Fitting a nanobody to a bacterial DUF3052 family protein

How can a binder cover greasy side chains without stranding the charges next to them? This site on a bacterial DUF3052 family protein poses that problem: aromatic and aliphatic groups lie beside a loop carrying acidic residues and exposed backbone. Burying the former is usually favorable, while the latter need new partners for any water they lose. The structures and binding outcomes described here all come from computation, and none has been measured.

Target sequence: MAAAGYSLTPLAKKLGLKPGFLVKFINPPDYYWTLFTNIPDDLISENDTSVKKNFIHCFFTAAKDLFENLPHIRQELLEDGMIWVSWYKSSSGIKTDITEDVVRDFALKIGLVDIKVCAIDEKWSGLKLVIPVKDRLKKL

Starting nanobody: EVQLVESGGGLVQAGGSLGLSCSASGLNFNLYKMGWYRQAPGKQREFVARISNGGRTNYADTVKGRFTISRDNAKNTVYLQMNSLKPEDTAVYYCSSNLAGLFEYWGQGTLVTVSS

Predicted starting complex, target first:
Amino acid sequence: MAAAGYSLTPLAKKLGLKPGFLVKFINPPDYYWTLFTNIPDDLISENDTSVKKNFIHCFFTAAKDLFENLPHIRQELLEDGMIWVSWYKSSSGIKTDITEDVVRDFALKIGLVDIKVCAIDEKWSGLKLVIPVKDRLKKL
Amino acid sequence: EVQLVESGGGLVQAGGSLGLSCSASGLNFNLYKMGWYRQAPGKQREFVARISNGGRTNYADTVKGRFTISRDNAKNTVYLQMNSLKPEDTAVYYCSSNLAGLFEYWGQGTLVTVSS
């Protein structure tokens, strides 16, 4: 829902959630779902690591955890899927060694490219990552 | 605290109609798939009807064409309109809610008795 006197893109649209997506959420803040005014139909949470997801949103507070886990998260992603990586904004006042550049540089090393950055809320930023089209398996 | 409170149950004659409602509080209703289940004495709870957050509906075969599920997101309420009731429809009817398989809540139930 837009704030009084303003129109804001709903978070589900900013993140690119679509009907029927298999989704996974890793370390989201407890209030994560309060950030949404609406979501697409038929989102299905899937935690089985052998099942590829359309959409994964992961939250990190330390670069070490990002580096240790993002490669495994990439393995769970469908070829045309997306990963959102979130970290604390500098403006949040919460100490972290993660910046946008840290996320982007590491993502590139493991075969992901960044598409866009946006605020998730007043504390968290997010960077959208995808498998480059050239590295995807060709559909029949 | 999440609460689902059913109402509208009662005694009705076979062939009659009855409307149930379920008021939800303590959750972001717009995000939840809502449903109705029922349990007759001595039987397992069974699926009756479900409505997705976007309004798509599904029904058990035993109630198709007779029951209609609907929702009013402004009132945080889901409804079950039951027509052409049969004695076999006698049961405690439970409201349920589910967010993407992550969170599930149940009401306490409302009794529907269909007399012959």

Residues are numbered sequentially along each chain, without an antibody numbering scheme. On the target, the site includes strand residues V23 and F25, helix residues W33 and T34, and a loop running from F36 to S45. In the starting model, the binder's CDR1 meets the beginning of that loop, CDR2 faces the acidic pair D41 and D42, and CDR3 lies against W33, L43 and S45. Each round mutates the best design so far, called the baseline, and is compared with it.

1. Does G54Y make predicted binding tighter, looser or the same? Much looser. In the baseline, G54 of CDR2 makes a backbone hydrogen bond to the target's D41, but with tyrosine there, no reliable bound arrangement emerges. Glycine takes up almost no room and lets a loop turn sharply, so a large ring may crowd this close approach or distort the turn. The mutation is dropped.

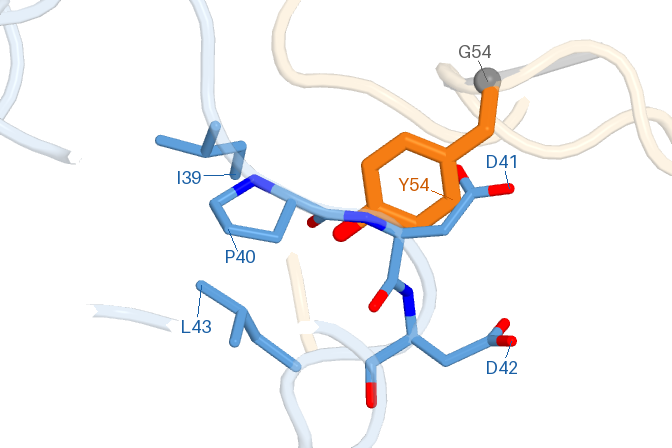
G54Y, overlaid on the earlier design's pose near target residues I39 to L43, with the old side chain in gray, the new one in orange and the target's residues in blue. In every panel, a dashed line is a polar contact in that particular model; only those that persist from model to model count as bonds in the text.

2. Where does a variant with L31K and L102I stand against the baseline in predicted binding? Far behind. The binder's L31, in CDR1, rests against the target's W33, F36, N38 and I39, while L102, in CDR3, touches W33 and S45. The variant cannot be placed on the target with confidence. Lysine would bring a charge into largely nonpolar surroundings, and isoleucine moves a branch closer to the backbone. The charge seems the likelier culprit, but the two are not tested separately, and both are discarded.

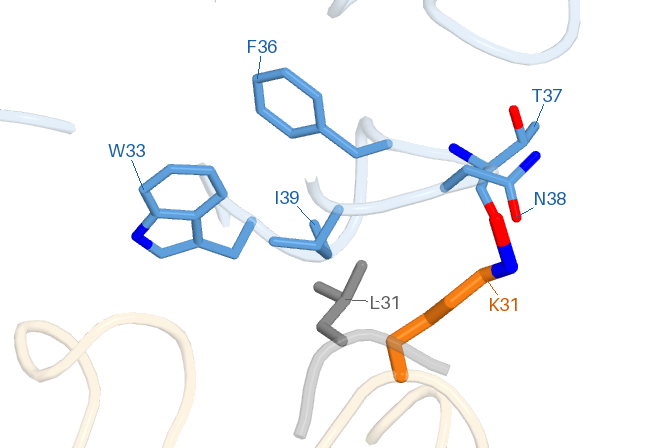
L31K beside the target's W33, F36, T37, N38 and I39.

3. Does predicted binding rise after N53H? No, it falls sharply. The binder's N53, in CDR2, hydrogen-bonds to the backbone of the target's I39, and the histidine variant yields no convincing complex. Histidine can also form hydrogen bonds, but its ring is bulkier and more rigid than an amide, and may fit poorly so near the target's main chain. Asparagine stays.

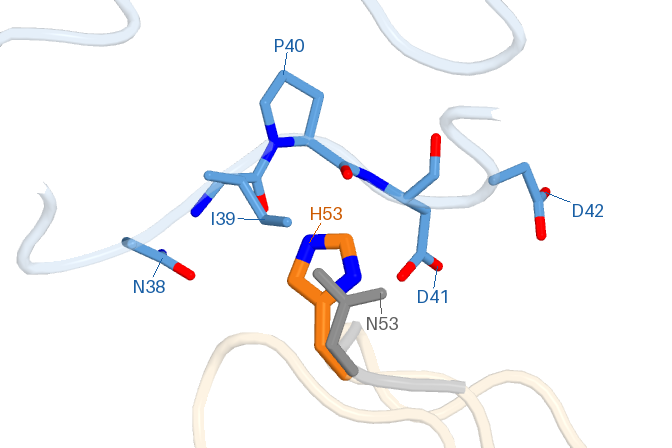
N53H, overlaid on the earlier design's pose, with target residues N38 to D42.

4. With R56L, would the binder be expected to hold the target more firmly? No, far less firmly. R56 of CDR2 forms salt bridges with the target's D41 and D42, and once it becomes leucine, the binder's position is uncertain. Leucine offers neither a positive charge nor a side-chain hydrogen bond, which suggests that the acidic pair is left without a suitable partner. The baseline keeps its arginine.

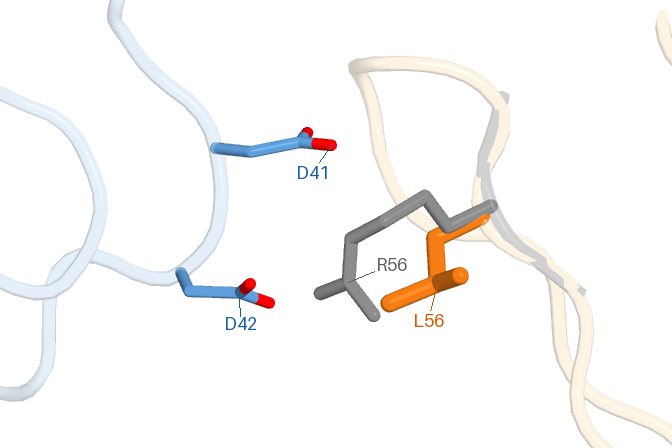
R56L next to the target's D41 and D42.

5. How does L102M affect the modelled bound state? It stabilizes it. Leucine at this CDR3 position lies against the target's W33 and S45, and methionine keeps those contacts while also reaching F25 on the strand. Its long, unbranched side chain can bend around aromatic rings, so the gain plausibly comes from covering more nonpolar surface. L102M joins the baseline.

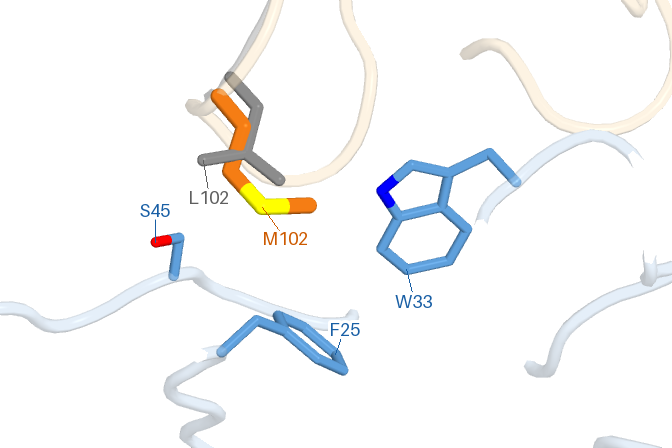
L102M among the target's F25, W33 and S45.

6. Is N53I predicted to tighten binding, loosen it or leave it alone? It loosens it greatly. The binder's asparagine bonds to the backbone of the target's I39, whereas the isoleucine variant has no dependable docked structure. A branched hydrocarbon may be both too wide near its base and too nonpolar for a position facing backbone groups and a nearby aspartate. It is not retained.

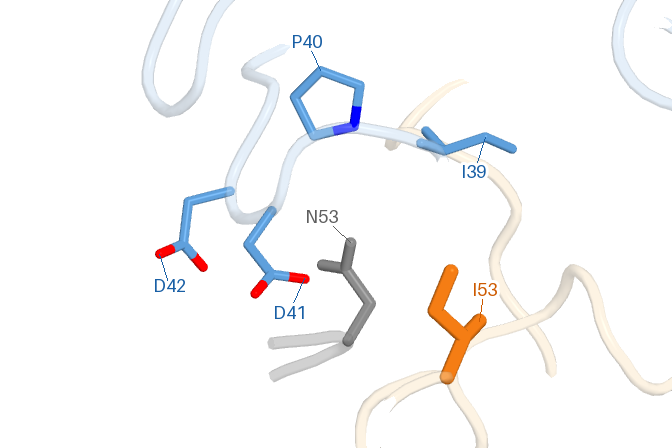
N53I near target residues I39 to D42.

7. Where does S52P place the binder relative to the baseline? Far behind in predicted binding. S52 of CDR2 hydrogen-bonds to the target's D41, and with proline, the model settles on no trustworthy complex. Proline removes the hydroxyl, but it also restricts the backbone and lacks an amide hydrogen. It may therefore bend the loop that presents the binder's residues 53, 54 and 56 to the target. Serine remains.

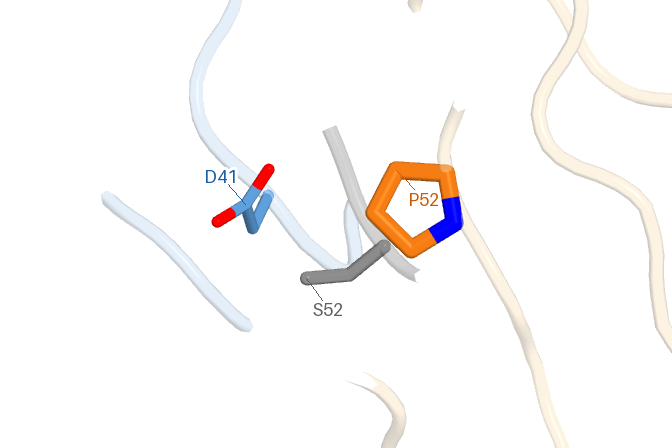
S52P beside the target's D41.

8. Does computed binding rise with R56Y, L99D and A100V together? No, it drops steeply. In the baseline, the binder's R56 pairs with the target's D41 and D42. In CDR3, L99 leans on the target's W33, and A100 touches L43 while forming a backbone-to-backbone hydrogen bond with S45. No credible bound structure is found for the variant. It gives up a positive charge, puts an acid against tryptophan and adds a branch beside a backbone pairing. Any of these could hurt, and all three are rejected.

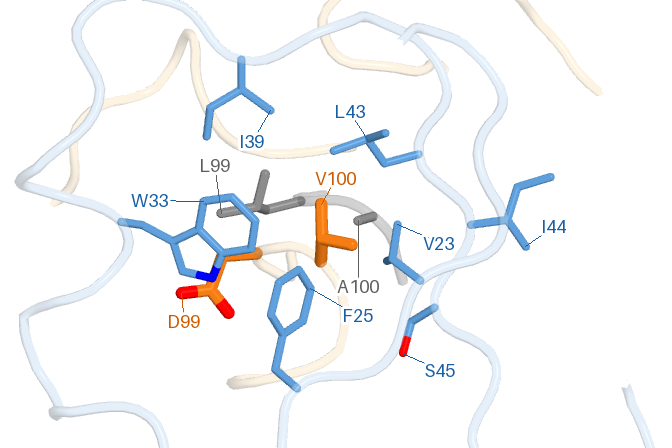
A100V and L99D, with target residues including W33, I39, L43 and S45.

9. Would N30D, S52T and R56H be expected to give a firmer hold? No, a much weaker one. In the current baseline, N30 of CDR1 hydrogen-bonds to the backbone of the target's T37, S52 bonds to D41, and R56 bridges D41 and D42. The variant's placement is unresolved. Aspartate adds negative charge to a binder facing an acidic loop, threonine adds a methyl group, and histidine is shorter than arginine and mostly neutral. Losing the salt bridges would fit round 4, though blame cannot be apportioned. The baseline is unchanged.

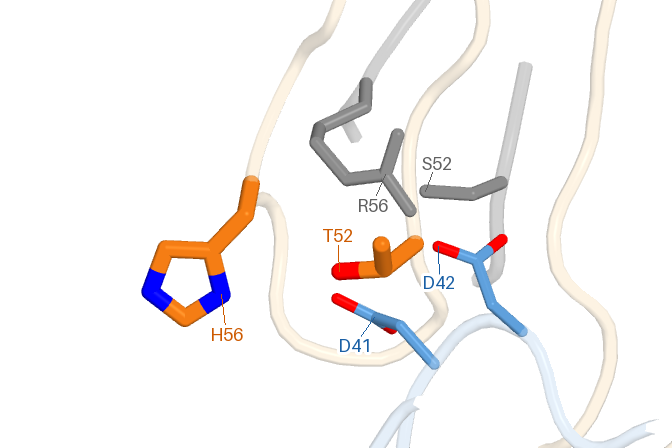
S52T and R56H near the target's D41 and D42.

10. What does G54S do to the predicted bound state? It stabilizes it. Serine preserves the backbone hydrogen bond that glycine makes to the target's D41 and adds another through its hydroxyl. The binder's neighboring N53 also gains a hydrogen bond to D41. Set against the tyrosine of round 1, this suggests that there is room for a small donor that helps surround the carboxylate. G54S is carried forward.

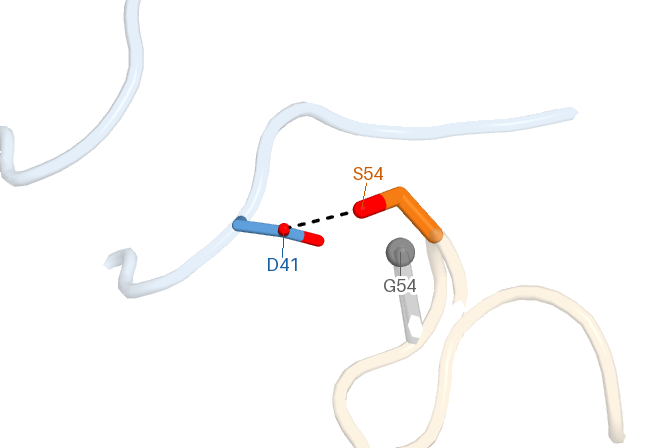
G54S beside the target's D41.

11. Is modelled binding tighter, looser or the same with S54W? Far looser. The binder's S54 engages the target's D41 through both backbone and side chain, while the tryptophan variant finds no well-defined fit. The lost hydroxyl is unlikely to be the whole explanation, since glycine manages without one. With both tyrosine and tryptophan faring badly, bulk is the more consistent inference. Serine is kept.

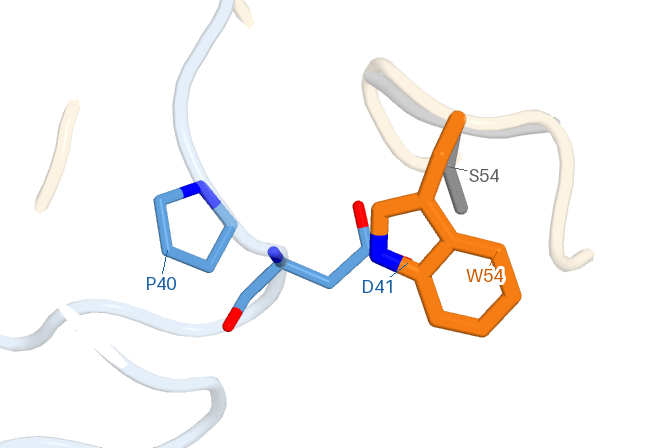
S54W, overlaid on the earlier design's pose, by the target's P40 and D41.

12. Where does N53R stand against the baseline in predicted binding? A long way behind. The binder's N53 now hydrogen-bonds to both the backbone of the target's I39 and to D41, and the arginine variant cannot be docked convincingly. A positive charge looks attractive near an acidic loop, but it still has to fit, and arginine may be too large here. The mutation is set aside.

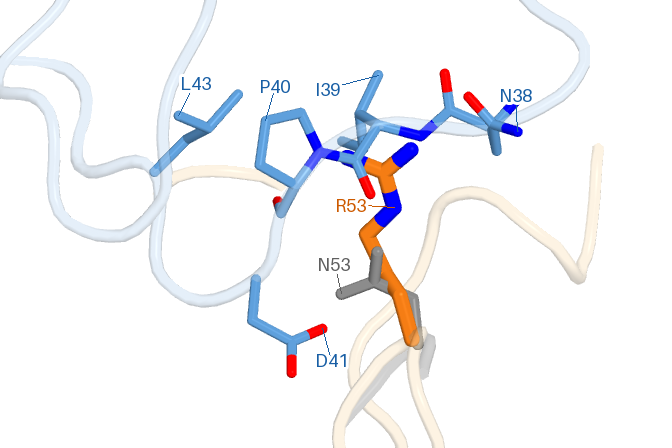
N53R, overlaid on the earlier design's pose, with target residues including I39, P40 and D41.

13. Does predicted binding rise after R56G and L99V? No, it falls heavily. The binder's R56 lies against the target's D41 and forms salt bridges with D41 and D42, while L99 contacts W33. The variant gives no reliable picture of a complex. Glycine removes the charged side chain entirely, and valine shortens the reach toward the tryptophan. Round 4 makes the arginine a sufficient suspect, leaving valine's own effect unknown. Neither is adopted.

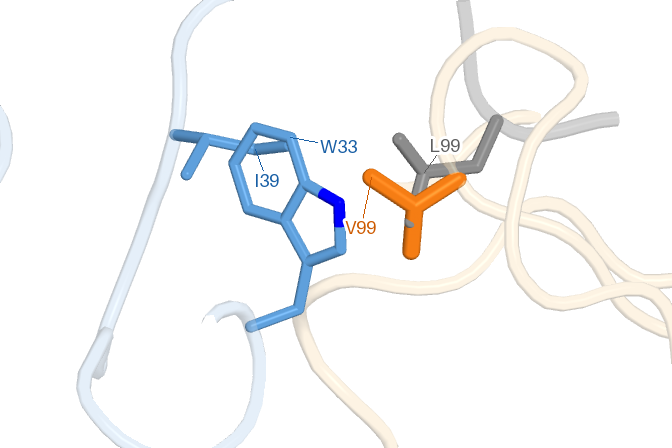
L99V near the target's W33 and I39.

14. Would A100M be expected to strengthen the binder's grip? No, it holds about as firmly as before. Like alanine, methionine at this CDR3 position touches the target's L43 and pairs backbones with S45, and it also reaches F25, W33 and I44. Meanwhile, the binder's N53 loses its hydrogen bond to D41. That loss may offset the extra packing, although the contacts alone cannot establish this. The baseline retains alanine.

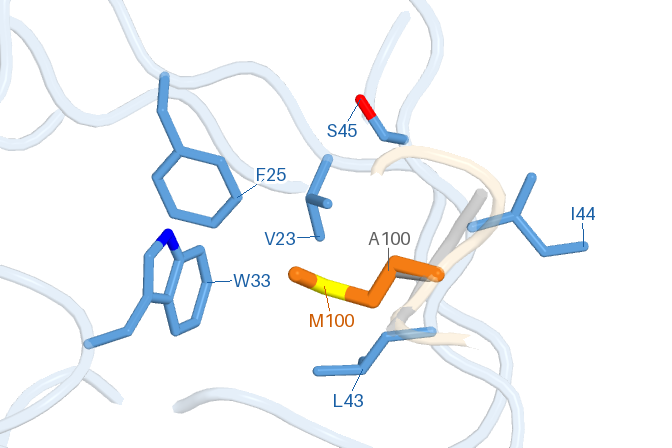
A100M among target residues including F25, W33, L43, I44 and S45.

15. How do N53Q, L99M and A100M together affect the computed bound state? They stabilize it. The binder's M99 keeps leucine's contact with the target's W33 and adds I39. M100 preserves the backbone pairing with S45 and extends from L43 to F25, W33, I39 and I44. Q53 gives up asparagine's side-chain bonds to I39 and D41 but bonds to D41 through its own backbone, and the binder's N30 regains its bond to the backbone of the target's T37.

Since A100M alone makes no clear difference, the gain appears to need at least one of its companions, perhaps through the methionines covering the nonpolar patch together. The round also shows that asparagine's bond to I39 is dispensable in this setting, so the earlier losses at binder position 53 may reflect shape more than that missing bond. All three mutations enter the baseline.

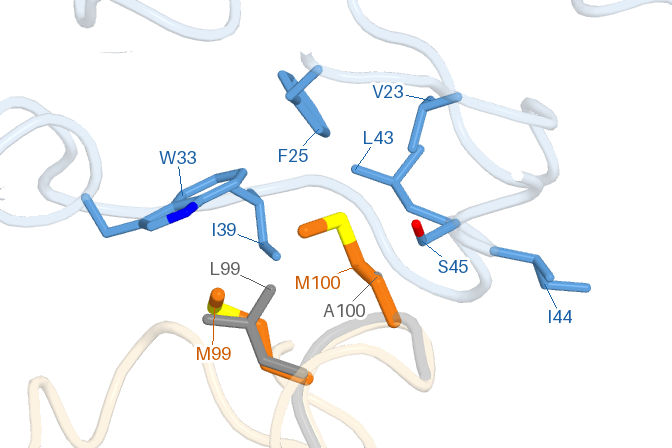
A100M and L99M, with target residues including F25, W33, I39, L43 and I44.

16. Do S52F and N58K make predicted binding tighter, looser or the same? Tighter. In CDR2, F52 trades serine's hydrogen bond to the target's D41 for packing against that residue. Binder position 58 has no persistent target contact as either asparagine or lysine. The ring may shelter the bonds around D41, and lysine may attract the acidic loop from a distance, but the contacts do not settle which matters. Serine's hydroxyl is evidently replaceable here, which fits a backbone explanation for round 7. Both mutations are kept.

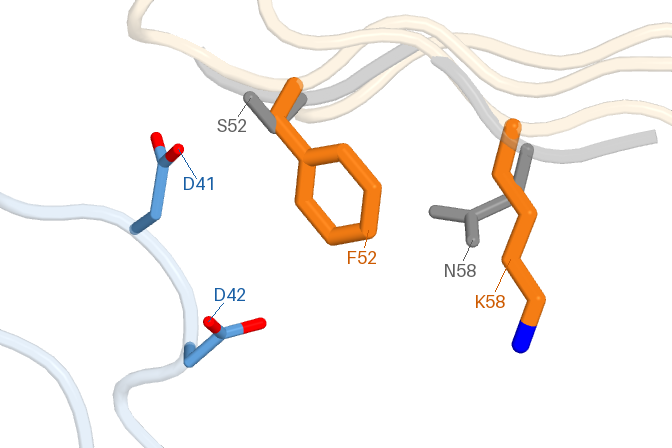
S52F and N58K, with the target's D41 and D42.

The best design overall is the one from round 16, carrying S52F, N53Q, G54S, N58K, L99M, A100M and L102M. It is predicted to bind far better than the starting nanobody, and its interface is modelled with confidence.

Final nanobody: EVQLVESGGGLVQAGGSLGLSCSASGLNFNLYKMGWYRQAPGKQREFVARIFQSGRTKYADTVKGRFTISRDNAKNTVYLQMNSLKPEDTAVYYCSSNMMGMFEYWGQGTLVTVSS

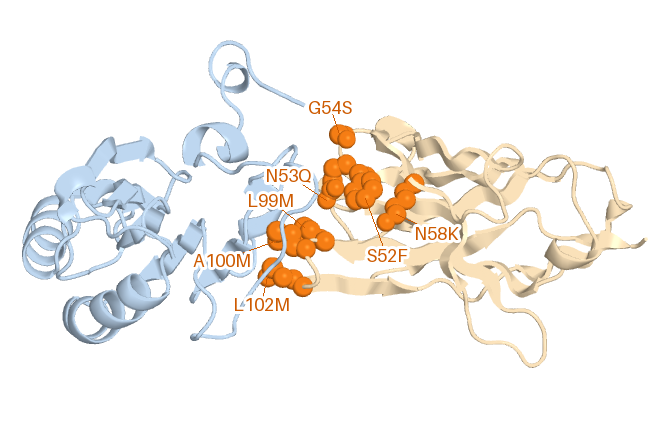
The whole final complex, with the target in pale blue, the binder in pale orange and the side chains that differ from the start as orange spheres.

What does this target want from a binder? Over its nonpolar patch, formed by F25, W33, I39, L43 and I44, the predictions favor long, flexible, uncharged side chains. Methionine at binder position 102 helps on its own, while those at 99 and 100 help as part of a combination with Q53. The binder's L31 and F103 also cover W33. Hydrogen bonds to the target's backbone edge this patch, from binder N28 to W33 and F36, from N30 to T37, and from the main chain of residue 100 to S45.

At the target's D41 and D42, the predictions favor arginine at binder position 56, a small hydrogen-bond donor at 54 and an amide side chain at 53. Phenylalanine at 52 and lysine at 58 are supported only as a pair. The predictions argue against replacing R56, placing large rings at 54, putting histidine, isoleucine or arginine at 53, and using proline at 52. Charges at binder positions 31 and 99 also look unwise, although they appear only alongside other mutations.